Mutations in a minibinder designed against a DUF2867 domain-containing protein from Actinoplanes

Target sequence: MTTVSEIDPAPALVTLADLTPVHYRESFTLPITSPSSALPITSPSSASPITSTSGVGPARTAEQWARLVLERAPWKARAQMLTAWTLLGIPLAPPWSRTQVLGWRIVRNTPAAIVLESRAALGITARLVFHTSGTHLTQVMLVRYDHRPGRLVWSRLAPGHRRFIRSLLSRL

Starting binder sequence (84 residues): DDYFLDEDDLRRRARNVARRLIRIVREGGGEDSEDAAEELERADEALEEAESIDAIAEVVADIIILVGEIFDDDDFDFFYDLLR

Predicted structure:
Amino acid sequence: MTTVSEIDPAPALVTLADLTPVHYRESFTLPITSPSSALPITSPSSASPITSTSGVGPARTAEQWARLVLERAPWKARAQMLTAWTLLGIPLAPPWSRTQVLGWRIVRNTPAAIVLESRAALGITARLVFHTSGTHLTQVMLVRYDHRPGRLVWSRLAPGHRRFIRSLLSRL
Amino acid sequence: DDYFLDEDDLRRRARNVARRLIRIVREGGGEDSEDAAEELERADEALEEAESIDAIAEVVADIIILVGEIFDDDDFDFFYDLLR
Repeated sequence: MTTVSEIDPAPALVTLADLTPVHYRESFTLPITSPSSALPITSPSSASPITSTSGVGPARTAEQWARLVLERAPWKARAQMLTAWTLLGIPLAPPWSRTQVLGWRIVRNTPAAIVLESRAALGITARLVFHTSGTHLTQVMLVRYDHRPGRLVWSRLAPGHRRFIRSLLSRL
Repeated sequence: DDYFLDEDDLRRRARNVARRLIRIVREGGGEDSEDAAEELERADEALEEAESIDAIAEVVADIIILVGEIFDDDDFDFFYDLLR
């Protein structure tokens, strides 16, 4: 069972997202299980192969988490997101590009944090952050209203977006 | 920095999505599919009649909300091929 908590966005993550001004903000965090409970592949005392007995098994990078949340979401959730983004007028990046996650452009990518950006023709610029501490995954969404239509639309959509994101994260 | 707003392009894009959704909803044949299709048809008409980008934005919000309701309804299993 995964408990997703809504929190105030961490100042460091807001700074990392580098969006000015910020007119809307939301953040969620959830505990994650270490994927690196690396059991030895072979018994002690055997002629241990040099194969993958490392304790690396790694904590996922922030990019890996973002792709798991977005690109490996159920197909209905992906269809809903892509339909909404098309209606908002977001020019999505092609899926074969390595510099995007589910159409959103990667603007910063480190092992601990990834920042994605989209710009909607209706007048919204959004930055989406995923951060991993190794024990928690944190999502931050920041929105700037570039034009009045963007503000009108987002004010109506934001409550549903929070529910949608919570649902999406709860399936991890 | 500034994103160019093109009212005709936004209207055309939204109408194309609405019309595709209407086809998908009707081909699925669920019990509520005709009601959803009628709501989408009203949205498509409202897009044609919209006289400003603000009006288009309000209809876009209506469609996005409706799509969320459609995808939450288990009776709409016909959305398997929505992605391309």

The site was a largely helical face of the target, where the nonpolar Ala84, Leu87, Leu88, Leu122, Pro149, Val153 and Leu157 were bordered by Lys76, Arg119, Arg148 and Arg156. The binder laid its third helix across this face, with further contacts from its first helix and both terminal loops. All structures and binding outcomes described here were computed, not measured. Each design was made from, and compared with, the best design so far.

When p.Phe71Asp was put into the binder, predicted affinity held. In the third helix, Phe71 had rested against target Ala79 and Gln80, whereas the aspartate formed a salt bridge and a backbone hydrogen bond with target Lys76. The polar contacts may have offset the loss of the ring. The starting design was retained.

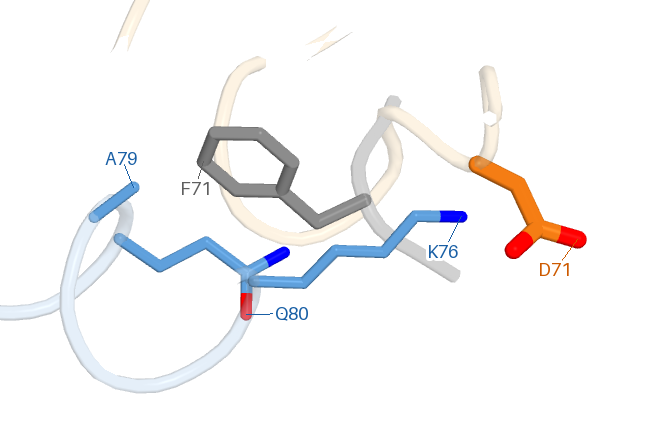
The p.Phe71Asp mutation beside target Lys76, Ala79 and Gln80, with the old side chain in gray, the new one in orange and target residues in blue. Each close-up shows one of several predicted models, with close polar atoms joined by dashes; the discussion ignores those that don't recur across predictions.

What p.Ala61Tyr + p.Ile63Val did was greatly reduce predicted binding. Binder position 61 exchanged target Arg156 for Leu157, and the shorter Val63 only grazed target Thr83 and Leu87, the latter previously in firm contact with Ile63. The binder shifted, losing the salt bridge from its Asp54 to target Arg148. Crowding by the tyrosine, weaker packing by the valine, or both may have been responsible, and the pair was discarded.

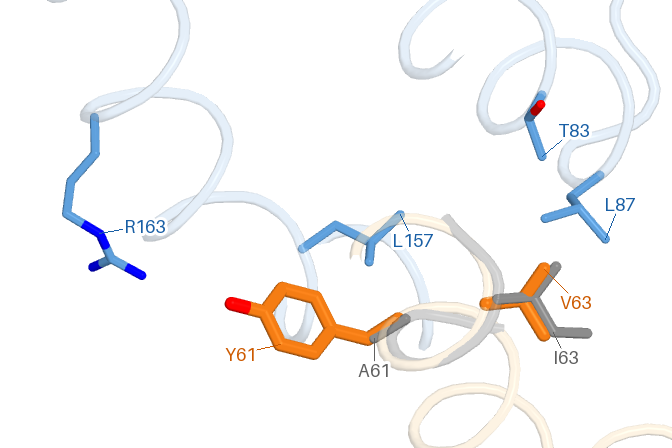
The p.Ala61Tyr + p.Ile63Val mutations with target Thr83, Leu87, Leu157 and Arg163, the old binder overlaid on the new pose.

The p.Leu83Asp mutation was flagged for a predicted gain in affinity. In the binder's C-terminal loop, Leu83 had only brushed target Ala79 and Leu82, and the aspartate found no lasting partner. The contacts therefore did not explain the gain, although a charged residue may suit an exposed tail better than a hydrophobic one. This became the best design so far, and Asp83 was carried forward.

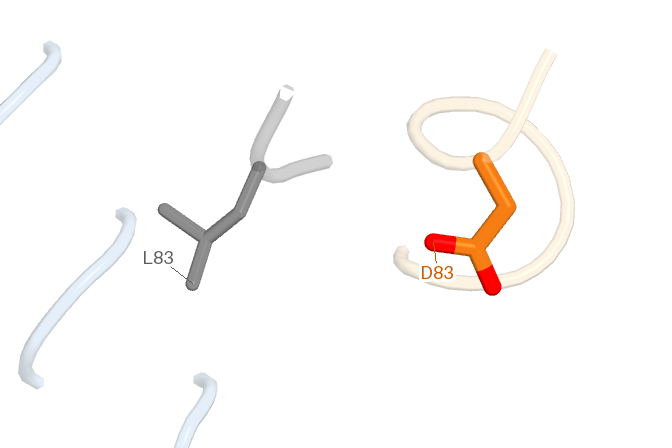
The p.Leu83Asp mutation, with the old binder overlaid on the new pose and no target residue near enough to draw.

With p.Ala57Ser + p.Glu58Asp, the modelled complex stayed about as stable as before. Binder Ala57 had sat against target Pro149, while the serine lightly touched that residue, Leu122 and Val153. Binder Asp58 preserved the glutamate's salt bridge and backbone hydrogen bond to target Arg156. Retaining small size at one position and charge at the other probably limited the effect. Neither mutation was kept.

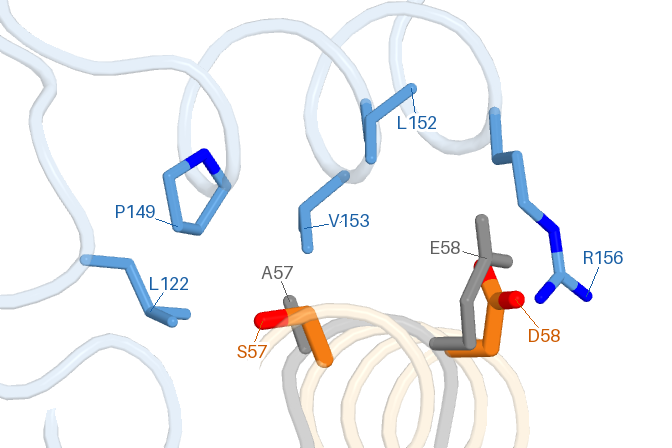
The p.Ala57Ser + p.Glu58Asp mutations with target Leu122, Pro149, Leu152, Val153 and Arg156.

When p.Ile53Leu + p.Ile63Met was introduced, computed affinity was essentially unchanged. Binder position 53 still met target Pro149, and position 63 still met target Leu87. Both contacts apparently accepted a differently shaped nonpolar side chain of similar size. The pair was not adopted.

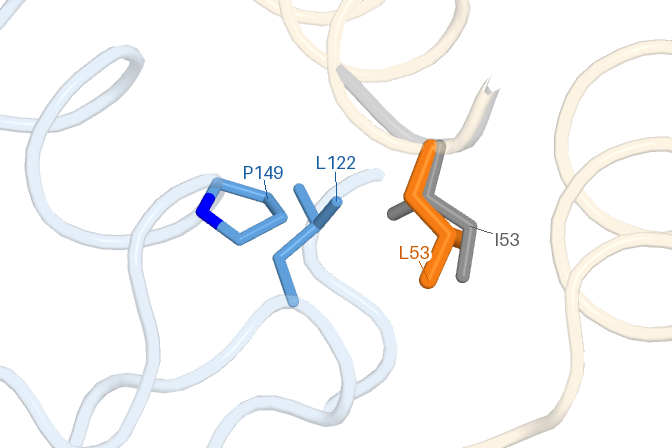
The p.Ile53Leu mutation with target Leu122 and Pro149.

The effect of p.Ala57Gln was a large reduction in predicted binding. The alanine's contact with target Pro149 was lost, and the glutamine instead lay against target Leu122 and hydrogen-bonded to its backbone. Binder Leu5 lost target Leu122, and binder Asp54 lost target Leu152. Since serine had been tolerated here, the longer side chain was probably too large, a cost that its new hydrogen bond did not repay. Ala57 was retained.

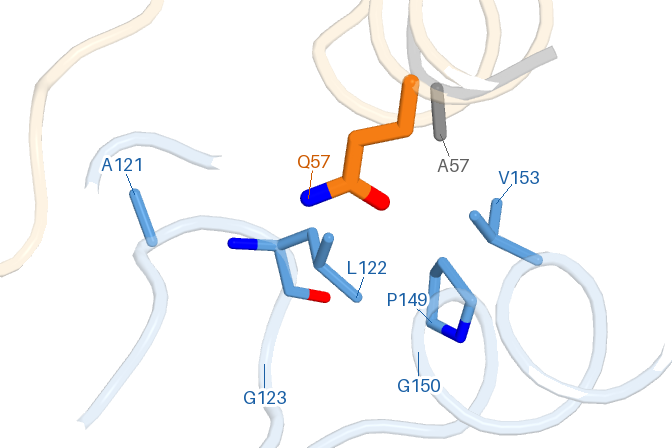
The p.Ala57Gln mutation with target Ala121, Leu122, Gly123, Pro149, Gly150 and Val153.

For p.Tyr3Phe + p.Phe79Asp, the prediction indicated little change in affinity. In the best design so far, binder Tyr3 only skimmed target His147, while binder Phe79 lay against target Trp75. Neither replacement engaged the target consistently, suggesting that these loop contacts contributed little. The pair was set aside.

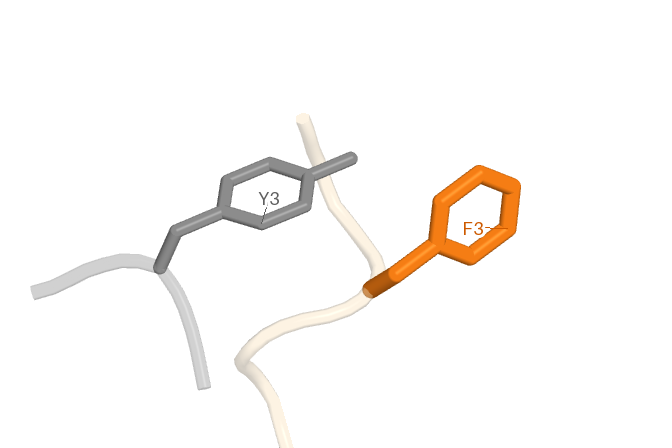
The p.Tyr3Phe mutation, with the old binder overlaid on the new pose and no target residue near enough to draw.

After p.Phe76Asp + p.Phe78Asp, the complex was predicted to hold much as before. Binder position 76 lost its backbone hydrogen bond to target Lys76, and position 78, previously unengaged, came lightly against target Pro74 and Arg171. Binder Phe79 and Tyr80 found new partners, so the C-terminal loop may have compensated by rearranging. These mutations were not carried forward.

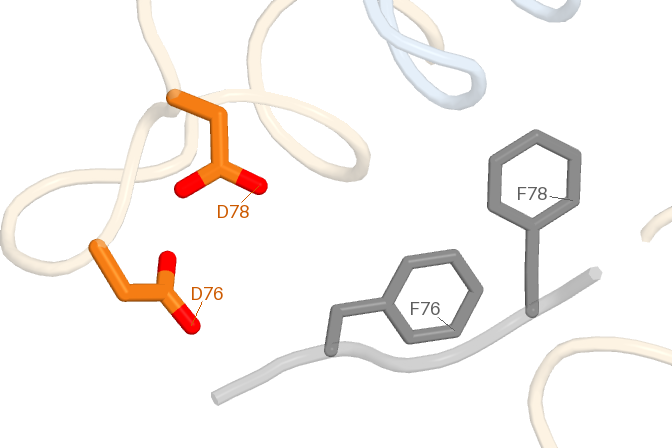
The p.Phe76Asp + p.Phe78Asp mutations, with the old binder overlaid on the new pose and no target residue near enough to draw.

When p.Ile64Met + p.Ile65Glu was put into the third helix, predicted affinity fell. Binder Met64 kept the isoleucine's contacts with target Ala84, Leu87, Leu88 and Leu157, whereas Glu65 gave up target Leu157 for a salt bridge to Arg156. That bridge may have been a poor exchange for nonpolar packing, but a cost from the more flexible methionine could not be excluded. Both isoleucines were retained.

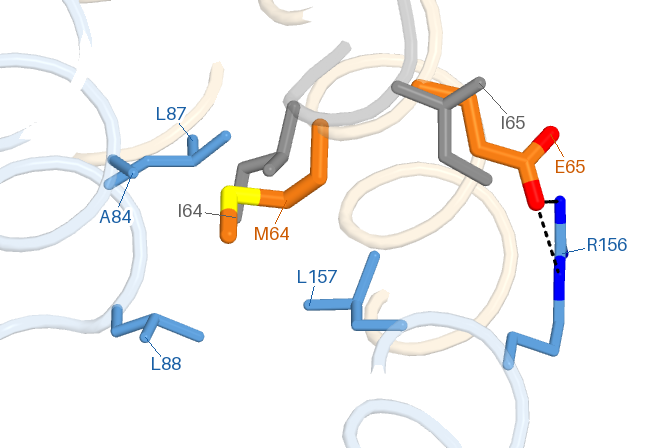
The p.Ile64Met + p.Ile65Glu mutations with target Ala84, Leu87, Leu88, Arg156 and Leu157.

What p.Asp54Glu + p.Glu58Val did was leave modelled binding about as it was. Binder position 54 lost its salt bridge to target Arg148 but stayed against Leu152. Binder Val58 replaced the polar bonds to target Arg156 with packing against that residue and Leu152. Either the salt bridges contributed little or the added nonpolar contact made up for them. The pair was not kept.

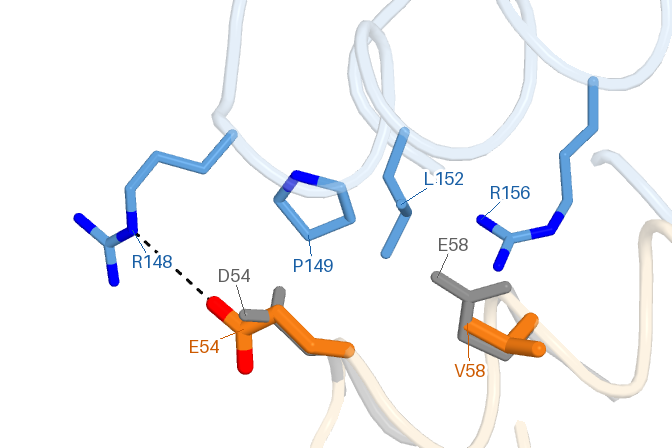
The p.Asp54Glu + p.Glu58Val mutations with target Arg148, Pro149, Leu152 and Arg156.

The p.Glu45Ala mutation registered as roughly neutral for predicted affinity. This position in the binder's second helix did not engage the target with either side chain. Elsewhere, binder Tyr3 gained hydrogen bonds to the backbone of target Ala121 and Gly123, without evident benefit. The best design so far was unchanged.

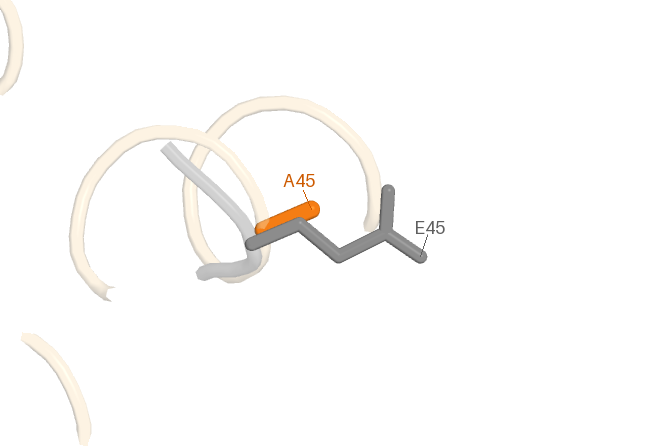
The p.Glu45Ala mutation, with no target residue near enough to draw.

With p.Ile65Leu, the computed strength of the complex remained about the same. The leucine, like the isoleucine, lay against target Leu157. This was consistent with binder position 65 favoring nonpolar character without requiring one particular shape. The mutation was not adopted.

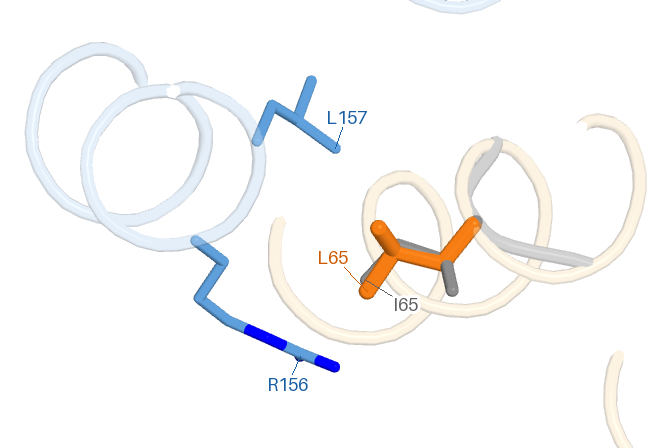
The p.Ile65Leu mutation with target Arg156 and Leu157.

When p.Leu82Tyr was introduced, predicted affinity held. Neither side chain at this position in the binder's tail made persistent contact with the target, and the loss of contact between binder Arg13 and target Thr86 had no apparent cost. The leucine was retained.

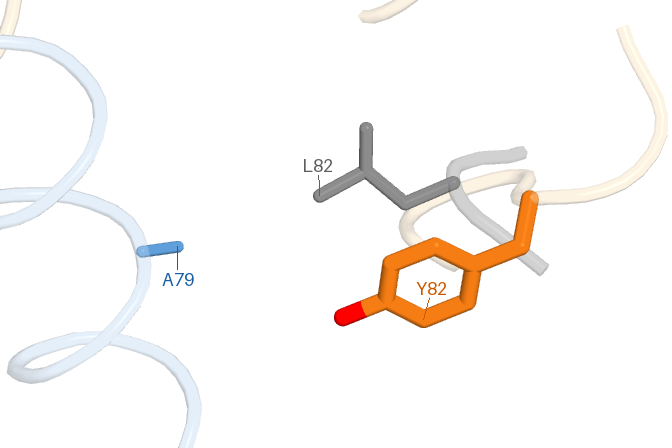
The p.Leu82Tyr mutation with target Ala79.

The result of p.Ala57Phe + p.Val60Phe was a large reduction in predicted binding. Binder Ala57 had faced target Pro149, and Val60 had fitted against target Leu87 and Leu122. The mutant could not be placed reliably on the target, so its contacts could not be interpreted. The rings probably overfilled this closely fitted region, in keeping with the glutamine result at position 57, although their separate effects were unknown. The pair was discarded.

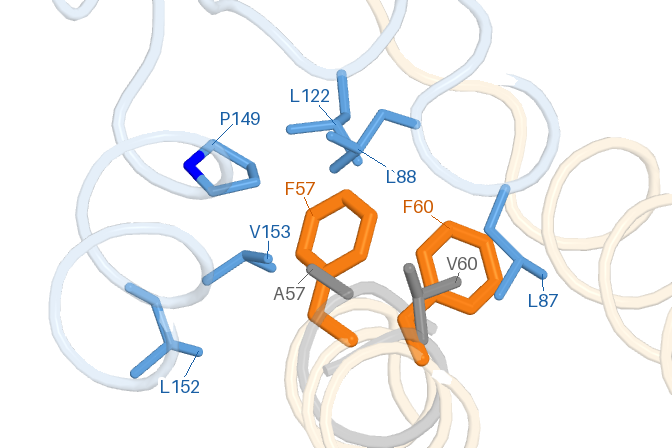
The p.Ala57Phe + p.Val60Phe mutations with target Leu87, Leu88, Leu122, Pro149, Leu152 and Val153.

The p.Asp9Arg + p.Ile63Leu pair was flagged for a predicted gain in affinity. Position 9, in the binder's first helix, had no stable target partner before or after, and binder Leu63 maintained the contact with target Leu87. In the N-terminal loop, binder Phe4 gained contacts with target Arg119, Ala120 and Ala121, while binder Leu5 lost its packing against Ala121. A better fit at position 63 or an indirect effect of the charge reversal was possible, but neither mutation was tested alone. Both were kept.

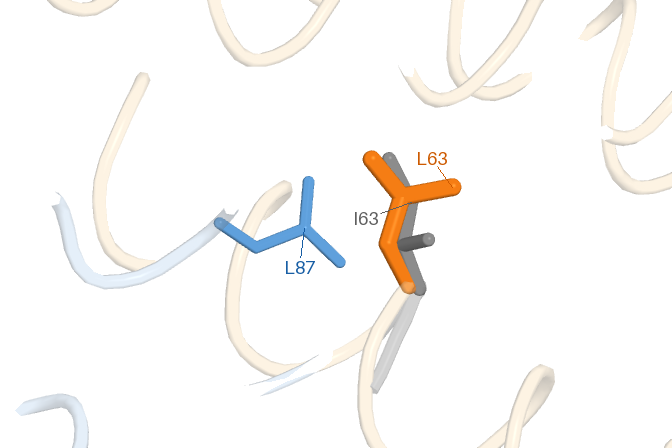
The p.Ile63Leu mutation with target Leu87.

The best design overall thus carried p.Asp9Arg + p.Ile63Leu + p.Leu83Asp. It was predicted to bind better than the starting design, and its interface was modelled with confidence.

Final binder sequence: DDYFLDEDRLRRRARNVARRLIRIVREGGGEDSEDAAEELERADEALEEAESIDAIAEVVADLIILVGEIFDDDDFDFFYDLDR

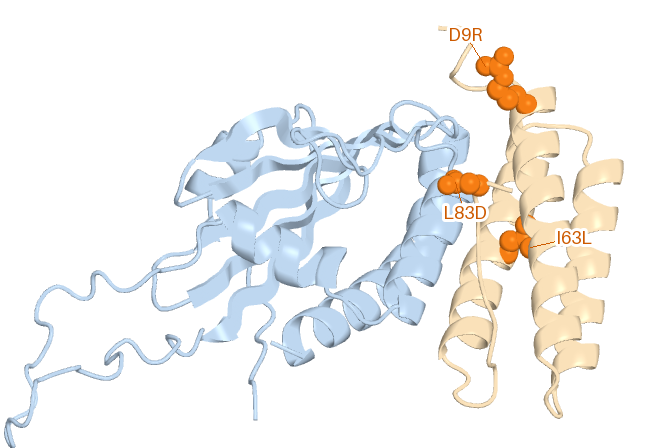
The whole final complex, with the target in pale blue, the binder in pale orange and side chains that differ from the start as orange spheres.

Overall, the predictions favored a closely fitting, mainly nonpolar face on the binder's third helix. Binder Val60, Leu63 and Ile64 covered the patch around target Leu87, with isoleucine or methionine also tolerated at position 63. Isoleucine or leucine suited binder position 53, against target Pro149, and position 65, against target Leu157. Binder position 57 needed a small side chain, and alanine was the safer choice at 61. Binder Asp54, Glu58 and Asp62 paired with target Arg148 and Arg156, although the salt bridges from positions 54 and 58 could be given up together at little predicted cost. Binder residues 3 to 5 lay along the target segment around Ala121, while the C-terminal loop was permissive, with aspartate favored over leucine at position 83. The clearest thing to avoid was bulk at binder position 57. On the evidence of paired mutations only, the predictions also argued against aromatic rings at 60 or 61, valine at 63, and methionine at 64 combined with glutamate at 65.